The target is a Bacteriophage T5 Orf172 DNA-binding domain-containing protein from Trichomonas vaginalis. Its site spans helices, strands and loops, mixing hydrophobic side chains with charged ones.

Target sequence: MISVRFYGTTAYLIDKSLIPIILLWIDPVVGYNFITYGSFDSERCSEGLLYIVQKPKDFNTKRYKIGRTYNITQRYDSTVNRVKVVFVNDMRAAETELLEKFEKMYGAPIKGKETFEVDEIDKAIKLFDEVAEKYM

The first reference, a 93-residue minibinder: QNLFDPSDEEGRDYAIFALHLAKRKAKLRRQAAEENPMSEKERRLNLDFAEKAIAWADRMIELAERQEEPDEEDIALMRDSKAEAEKLKAELQ

In silico complex, binder last:
Amino acid sequence: MISVRFYGTTAYLIDKSLIPIILLWIDPVVGYNFITYGSFDSERCSEGLLYIVQKPKDFNTKRYKIGRTYNITQRYDSTVNRVKVVFVNDMRAAETELLEKFEKMYGAPIKGKETFEVDEIDKAIKLFDEVAEKYM
Amino acid sequence: QNLFDPSDEEGRDYAIFALHLAKRKAKLRRQAAEENPMSEKERRLNLDFAEKAIAWADRMIELAERQEEPDEEDIALMRDSKAEAEKLKAELQ
């Protein structure tokens, strides 16, 4: 276990090269990036939430929105149906794969890039879970 | 070896960053856990993360409190990180 000390006392007998190992212990993706690049690149630490939601305007329709966020309760208030929310270690890669697979299964998004007309939501949740599991 | 020295801010920055990262990941994992039932894999990964984050925070607090002049701001961050991991663990039970 690494020792950390900041004020006016004896330096610790902790090899600071062990810090990347501790990052690997907490998050292998972050630790790998730190070891590989010699510094932490915050743009490569992409943990977040992957989601399927349905906004109130789309209730009782087959339209659902998929996406990513750093904070689901800040992004969507309690009026939004949060159909599925999963933690992923790389939300940008997970969202990219998710969008590609949703477009392949359900066709082009209805508005912008993220809303799809989904025939059977249970099948869409299964597809979502398959993608999310790869990044979990 | 590269001993941590009070004048070596790089080592301190990485340790502080690791605590912030652990806290952030615990919050994100807890938000997901609160929204819907977890898969068995999801539950196992969340529990593994929470236990490691708690153990890391506990070790950091132990070492920080042994200093001749403990930095209370750092200890507060360690306690915050631990608290977020404990909240996540509570969601798993």
């Amino acid at each position: 276990m690494i020792s950390v000390r900041f004020y006016g006392t004896t330096a610790y007998l902790i090899d600071k090269s062990l810090i990347p190992i501790i990052l690997l212990w907490i998050d292998p993706v972050v630790g790998y990036n730190f070891i590989t690049y010699g510094s932490f690149d915050s743009e490569r630490c992409s943990e977040g939430l992957l989601y399927i939601v349905q906004k109130p305007k789309d209730f009782n329709t087959k339209r659902y929105k998929i996406g990513r966020t750093y904070n689901i309760t800040q992004r969507y208030d309690s009026t939004v149906n949060r159909v599925k929310v999963v933690f992923v270690n790389d939300m940008r890669a997970a969202e990219t794969e998710l969008l590609e697979k949703f477009e392949k299964m359900y066709g082009a998004p209805i508005k912008g890039k993220e809303t799809f007309e989904v025939d059977e939501i249970d099948k869409a949740i299964k597809l979502f879970d398959e993608v999310a599991e790869k990044y979990m | 070896q590269n001993l941590f020295d009070p004048s070596d801010e790089e080592g301190r920055d990485y340790a502080i960053f690791a605590l912030h990262l652990a806290k952030r990941k615990a919050k994100l994992r807890r938000q997901a856990a609160e929204e819907n039932p977890m898969s068995e894999k999801e539950r196992r990964l969340n529990l593994d993360f929470a236990e490691k984050a708690i153990a890391w925070a506990d070790r950091m607090i132990e070492l920080a409190e042994r200093q001749e002049e403990p930095d209370e701001e750092d200890i507060a961050l360690m306690r915050d990180s631990k608290a977020e991991a404990e909240k996540l663990k509570a969601e798993l039970q």

All structures and binding outcomes here are computed predictions rather than measurements. Substitutions are always in the binder, and each candidate is compared with the reference, the best design so far.

Problem: Do phenylalanines in place of Gly11 and Asn36 leave the target bound more firmly?

Solution: No, less firmly, by prediction. In the reference, Gly11 grazes target Ile19, while Asn36 hydrogen-bonds to the backbone of target Val85. A phenylalanine side chain cannot make that bond, but the candidate's placement is too uncertain to establish a cause.

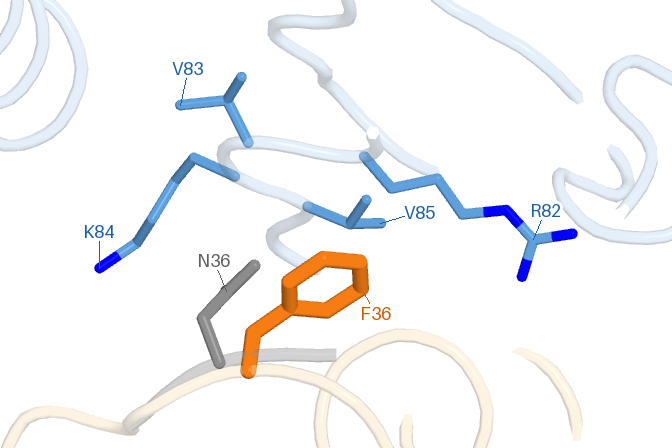
Phenylalanine (new, orange) in place of Asn36 (old, gray), with target Arg82 to Val85 (blue). Each close-up shows one of several predicted models, with close polar atoms joined by dashes; the text counts only contacts that most of the models share.

Problem: Does putting phenylalanine in place of Leu28, histidine for Gln31, tyrosine for Asn36 and asparagine for Glu69 reduce affinity?

Solution: Yes, predicted affinity falls sharply. Leu28 nestles against target Gly48, Leu49 and Phe87, and Gln31 hydrogen-bonds to target Asn71 and Ile72. Rigid rings may fit poorly here, though no reliable complex emerges.

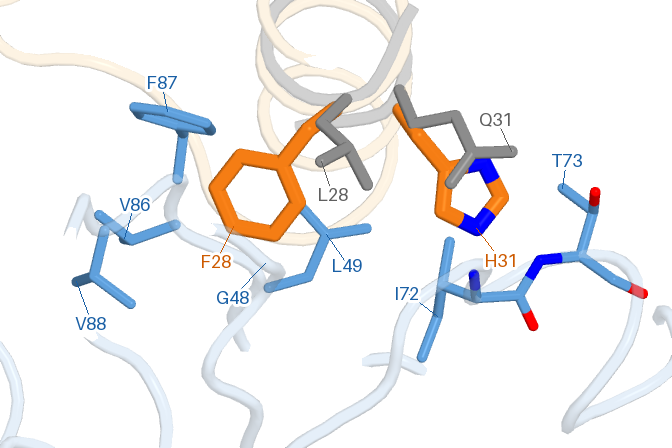
Phenylalanine for Leu28 and histidine for Gln31, overlaid on the reference pose near target Leu49, Ile72 and Phe87.

Problem: Is histidine in place of Asn2, with tryptophan for Gly11, isoleucine for Arg12 and methionine for Ala15, an improvement?

Solution: No, it is a predicted step backward. Gly11 and Ala15 both skim target Ile19, so enlarging them together might crowd it. The new contacts remain unresolved.

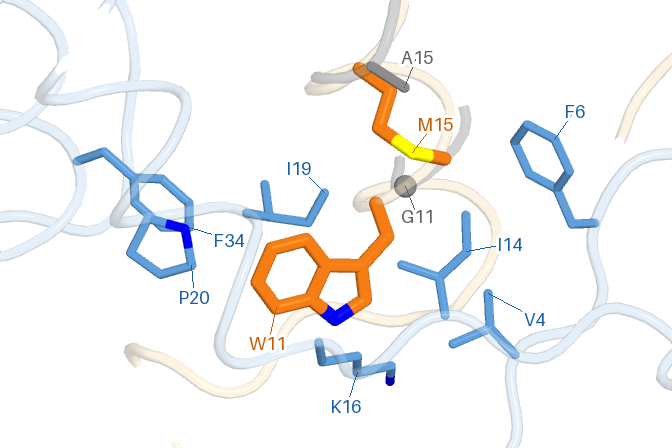
Tryptophan for Gly11 and methionine for Ala15, near target Ile14, Lys16 and Ile19.

Problem: Any binding benefit from phenylalanine in place of Gly11 and valine for Ser81?

Solution: No benefit and no harm are predicted, so the reference stays. Phe11 reaches target Lys16 and Ile19, while Val81 makes no lasting contact. The binder shifts, parting Asn2 from target Lys16 and Leu3 from target Leu13, which may cancel the gain.

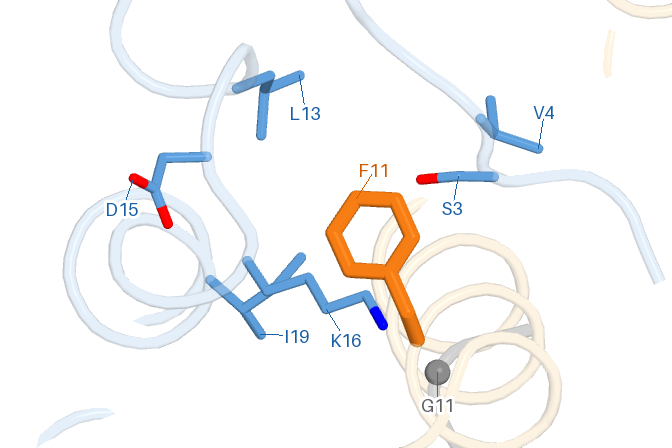
Phenylalanine for Gly11, near target Lys16 and Ile19.

Problem: Is the target held more firmly with alanine in place of Ile16, lysine for Leu28, methionine for Arg29 and serine for Asp71?

Solution: No, the predicted hold is far weaker. Of the original residues, only Leu28 and Arg29 steadily touch the target, both meeting its Phe87. Burying a charge in leucine's place is plausibly costly, but there is no dependable structure to confirm it.

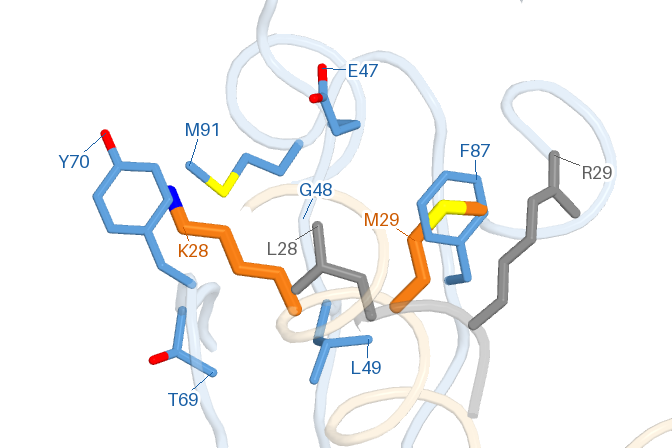
Lysine for Leu28 and methionine for Arg29, overlaid on the reference pose near target Leu49 and Phe87.

Problem: Does affinity drop with histidine in place of Gln1, arginine for Pro6, histidine for Arg24 and serine for Ala32?

Solution: Yes, computed affinity drops steeply. Arg24 forms a salt bridge with target Glu47, and Ala32 lies on target Val85 to Phe87. Mostly neutral histidine and polar serine may suit these partners badly, although the binding arrangement is uncertain.

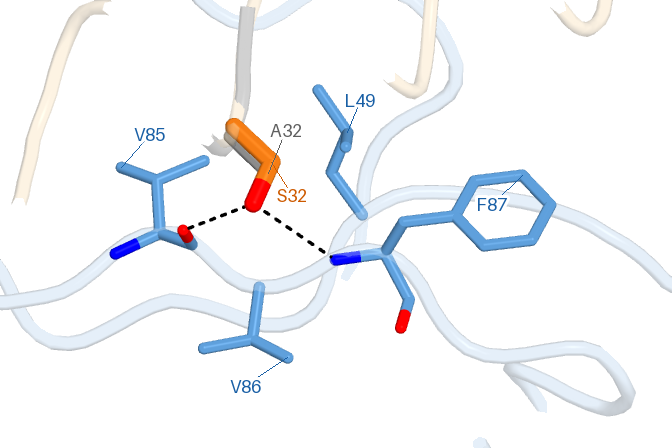
Serine for Ala32, near target Leu49, Val85, Val86 and Phe87.

Problem: Does methionine in place of Leu21, with glutamine for Lys41, improve on the reference?

Solution: No, modelled binding worsens. Leu21 touches target Val30, while Lys41 hydrogen-bonds to the backbone of target Glu133. The candidate cannot be placed reliably, so the contacts leave the loss unexplained.

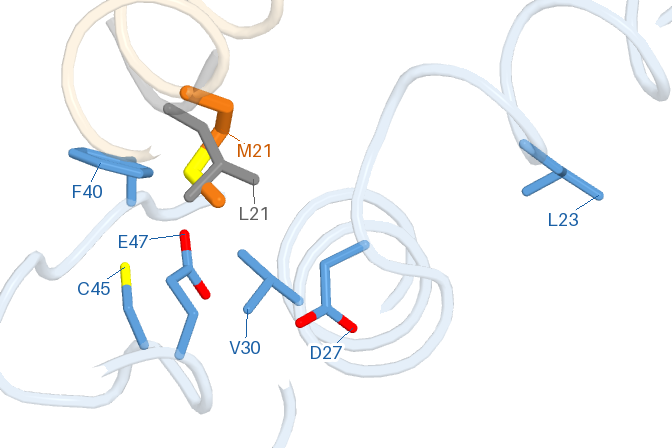
Methionine for Leu21, near target Leu23, Val30 and Phe40.

Problem: Is anything gained from leucine in place of Ala15 and tyrosine for Trp56?

Solution: Yes, a predicted benefit, and both enter the reference. Ala15 only brushes target Ile19, whereas leucine rests against it and target Ile14, plausibly filling hydrophobic space. Tyr56 keeps tryptophan's contact with target Ile22 and adds target Trp25. The binder also shifts, and neither substitution can take sole credit.

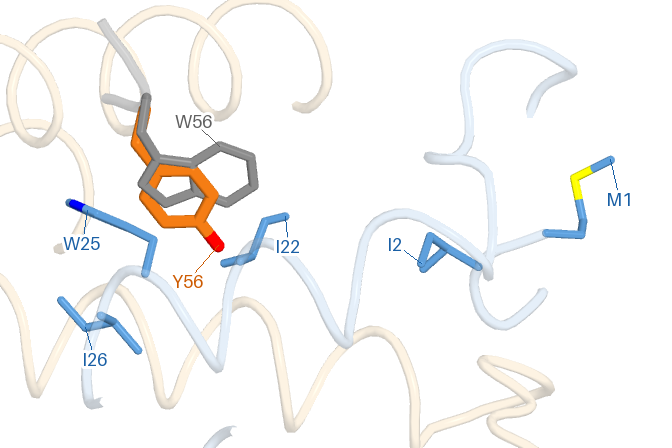
Tyrosine for Trp56, near target Ile22 and Trp25.

Problem: Would you expect a firmer hold with phenylalanines in place of Pro6, Gly11 and Asn36?

Solution: Yes, the modelled hold is firmer, and all three carry forward. Pro6 touches target Lys16, and Phe6 adds a backbone hydrogen bond there, plus packing against target Ile19 and Phe34. Phe11 covers target Ile14 to Lys16 and Ile19, while position 36 loses target Lys84. Since the last two substitutions fare worse as a pair in the starting design, their surroundings appear to matter.

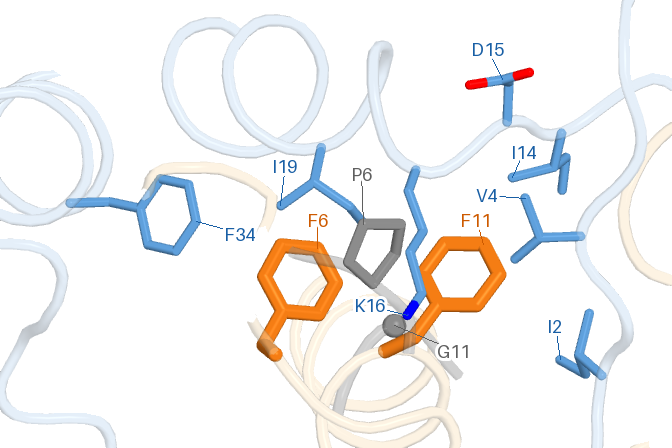
Phenylalanines for Pro6 and Gly11, near target Lys16, Ile19 and Phe34.

Problem: Does arginine in place of Leu15, with asparagine for Ala32 and methionine for Arg59, reduce affinity?

Solution: Yes, a large reduction is predicted. Leu15 meets target Ile14 and Ile19, Ala32 meets target Val85 and Val86, and Arg59 meets target Leu13. Charged or polar groups probably suit the first two greasy patches poorly, though no trustworthy pose shows this.

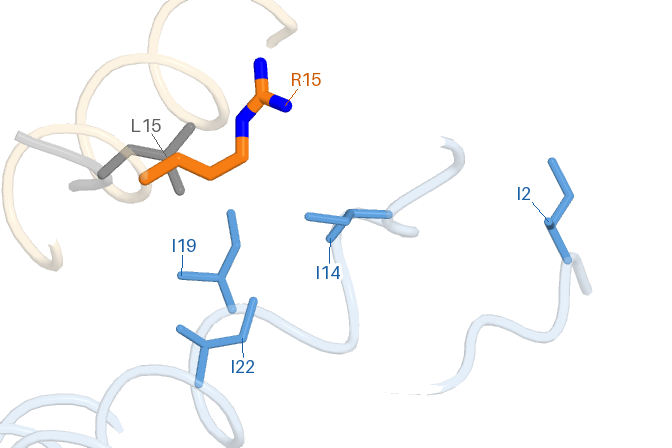
Arginine for Leu15, near target Ile14, Ile19 and Ile22.

Problem: Is the candidate with asparagine in place of Gln1, leucine for Phe11, lysine for Leu21 and aspartate for Leu45 an improvement?

Solution: No, it is a computed setback. Lys21 gains salt bridges to target Asp27 and Glu47, Asn1 reaches target Tyr37, and Asp45 still touches target Met136. However, Leu11 lacks the ring's contacts with target Ile14 and Asp15, and the shifted binder loses Phe6's hydrogen bond. Those losses may outweigh the new charge pairs.

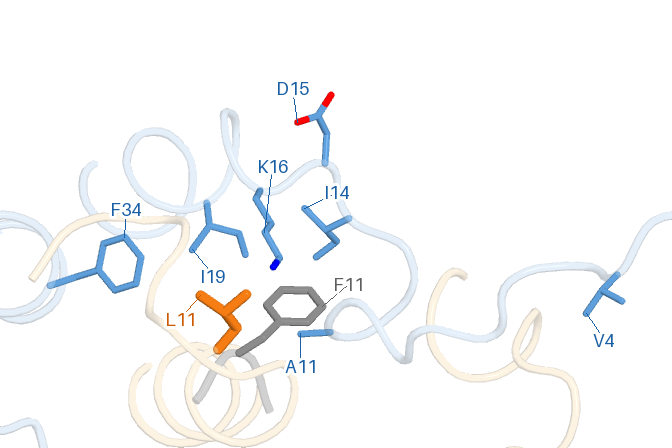
Leucine for Phe11, near target Ile14, Asp15 and Lys16.

Problem: Any benefit from glutamine in place of Leu15, valine for Ala32, serine for Asp71 and histidine for Glu91?

Solution: Yes, predicted binding improves, and this becomes the reference. Gln15 gives up target Ile19 but touches target Leu13 and hydrogen-bonds to the backbone of target Ile14. The larger Val32 adds target Leu49 to alanine's contacts, and nearby Phe36 now reaches target Ile72. Positions 71 and 91 make no steady contact, so the first two substitutions are the likelier contributors.

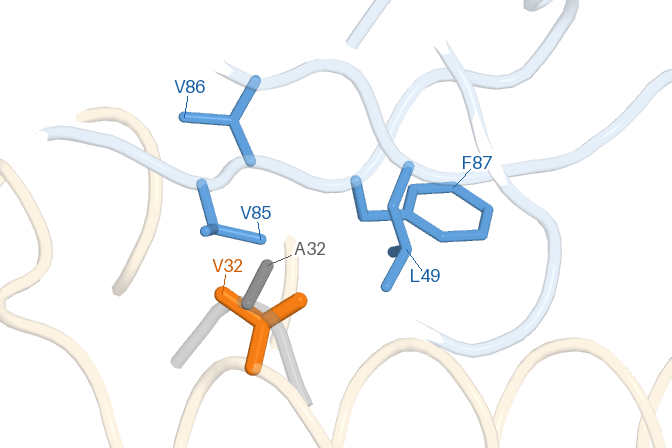
Valine for Ala32, near target Leu49, Val85 and Val86.

Problem: Is the target bound more firmly with methionine in place of Phe17, leucine for Lys25 and threonine for Glu68?

Solution: No, far less firmly, by prediction. Leu25 still packs but cannot supply lysine's salt bridge to target Asp27 or its hydrogen bonds to target Ile26 and Asn89. Met17 retains only target Phe40 from the ring's broad footprint. Either loss could matter, while position 68 stays off the interface.

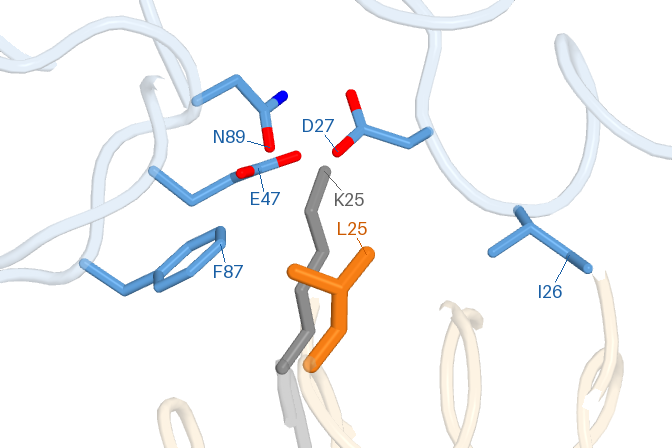
Leucine for Lys25, near target Ile26, Asp27 and Asn89.

Problem: Does glutamine in place of Phe36, with proline for Gln67, lower affinity?

Solution: Yes, expected affinity falls. Gln36 hydrogen-bonds to the target backbone at Arg82, Val83 and Val85 but loses the ring's packing against target Ile72. Such bonds may barely repay the cost of shedding water. Pro67 also loses glancing contacts, so the cause is not isolated.

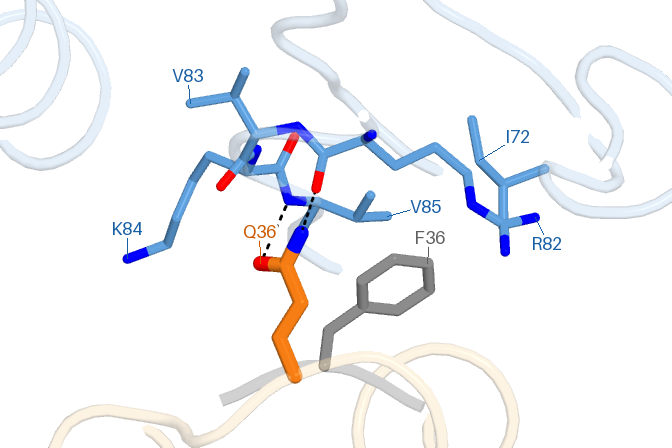
Glutamine for Phe36, near target Ile72 and Arg82 to Val85.

Problem: Is glutamate in place of Asp8, with valine for Ala53 and arginine for Met60, a step forward?

Solution: No, a step backward is predicted. Position 8 trades its salt bridge with target Lys16 for a hydrogen bond to target Tyr12, and both position 53 and Phe49 lose target Trp25. A new salt bridge from Arg60 to target Asp15 apparently cannot compensate.

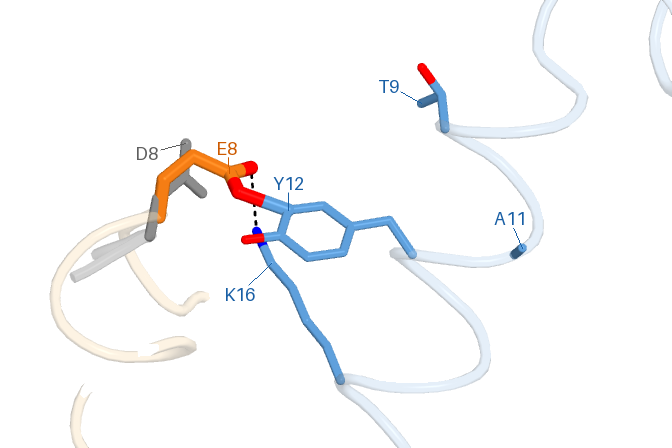
Glutamate for Asp8, near target Tyr12 and Lys16.

Problem: Does binding benefit from isoleucine in place of Gln15, histidine for Arg24 and serine for Gln31?

Solution: No, together they are a large predicted liability. Both glutamines' hydrogen bonds vanish, with Ile15 scarcely reaching the target and Ser31 losing steady contact. His24 offers target Glu47 a hydrogen bond instead of a salt bridge. The shorter side chains seem unable to replace these polar anchors.

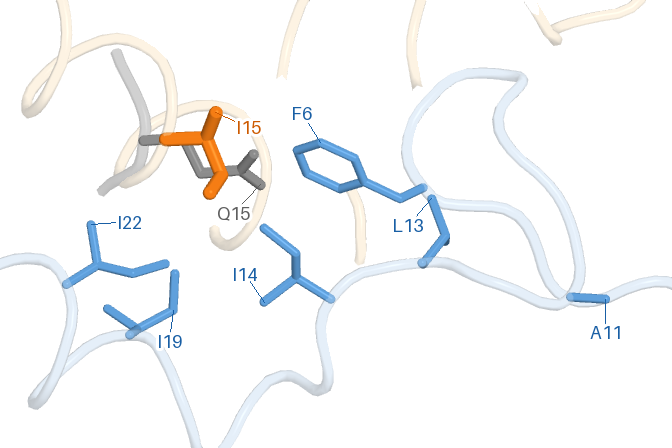
Isoleucine for Gln15, near target Leu13, Ile14 and Ile19.

Problem: Do you think methionine in place of Phe17 and proline for Leu21 tighten the hold?

Solution: No, the computed hold is much looser. Met17 loses target Leu23 and Val30, while Pro21 loses target Ile26 and hardly meets target Asp27. Proline lacks the backbone hydrogen a helix needs, which may explain why the binder shifts and Leu28 also sheds contacts.

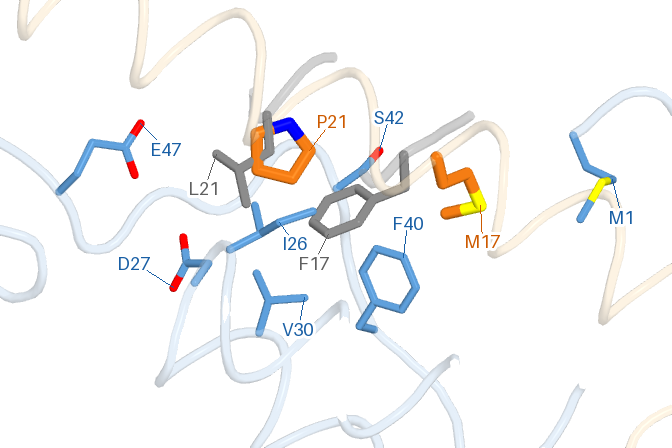
Methionine for Phe17 and proline for Leu21, near target Ile26, Val30 and Phe40.

Problem: Is affinity reduced by serine in place of Arg29 and lysine for Gln31?

Solution: Yes, predicted affinity is greatly reduced. Serine may be too short to reach target Phe87 as arginine does. Lysine, unlike glutamine, cannot both donate and accept hydrogen bonds beside target Asn71 and Ile72. Without a credible complex, both reasons remain tentative.

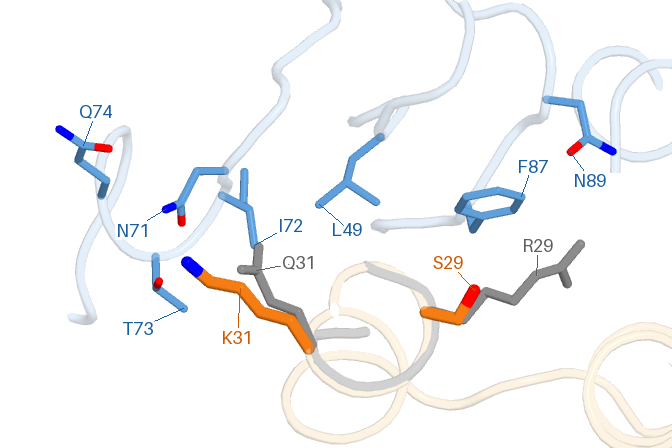
Serine for Arg29 and lysine for Gln31, overlaid on the reference pose near target Asn71, Ile72 and Phe87.

Problem: Is isoleucine in place of Arg12, with tyrosine for Lys25, an improvement?

Solution: No, it is a large step backward in modelled binding. Tyr25 hydrogen-bonds to target Asp27 but lacks lysine's salt bridge and its bonds to target Ile26 and Asn89. Ile12 gains a contact with target Thr10, and the binder shifts. Both candidates lacking Lys25 fare badly, suggesting that its charge matters, though neither isolates it.

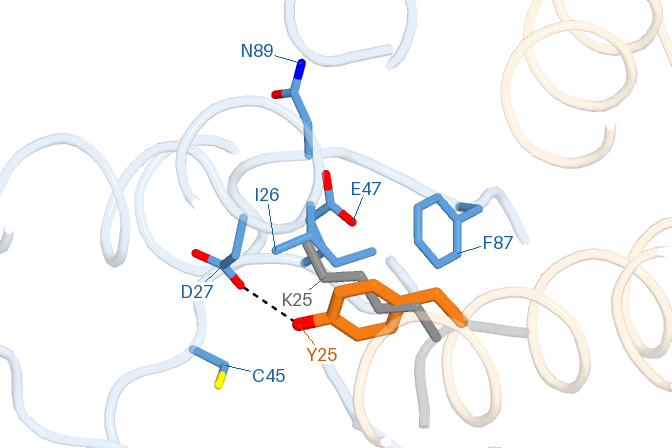
Tyrosine for Lys25, near target Asp27, Glu47 and Asn89.

The best design overall carries Phe6, Phe11, Gln15, Val32, Phe36, Tyr56, Ser71 and His91. It is predicted to bind far better than the start, with a confidently modelled interface.

Final sequence: QNLFDFSDEEFRDYQIFALHLAKRKAKLRRQVAEEFPMSEKERRLNLDFAEKAIAYADRMIELAERQEEPSEEDIALMRDSKAEAEKLKAHLQ

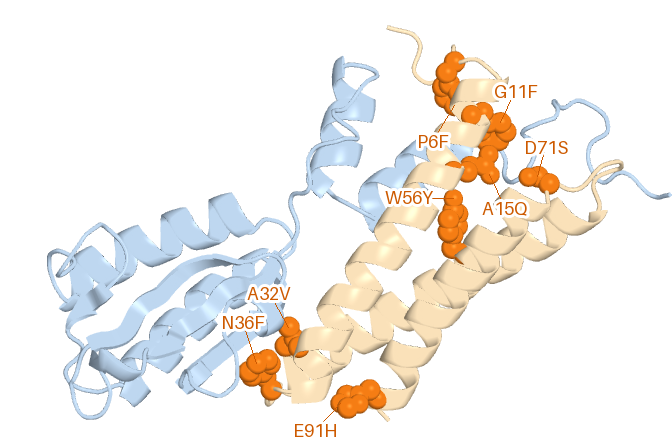
The final complex, with the target pale blue, the binder pale orange and side chains that differ from the start as orange spheres.

What does this target want? The predictions favor a first helix that combines hydrophobic packing with polar anchors. Aromatic rings at binder position 11 and loop position 6 cover target Lys16 and Ile19, while Phe17 spans target Leu23, Val30 and Phe40. Aliphatic Leu28 and Val32 meet target Leu49, Phe36 rests on target Ile72, and the second helix lays Phe49 and Tyr56 against target Trp25 and Ile22.

The favored charges are binder Asp8, Arg24 and Lys25, facing target Lys16, Glu47 and Asp27 respectively, while glutamines at 15 and 31 bond to the target backbone. Because substitutions come in groups, individual roles remain inferences. Still, the predictions argue against removing these anchors, putting charge at 15 or 28, making 32 polar, replacing the ring at 17 or introducing proline into the first helix.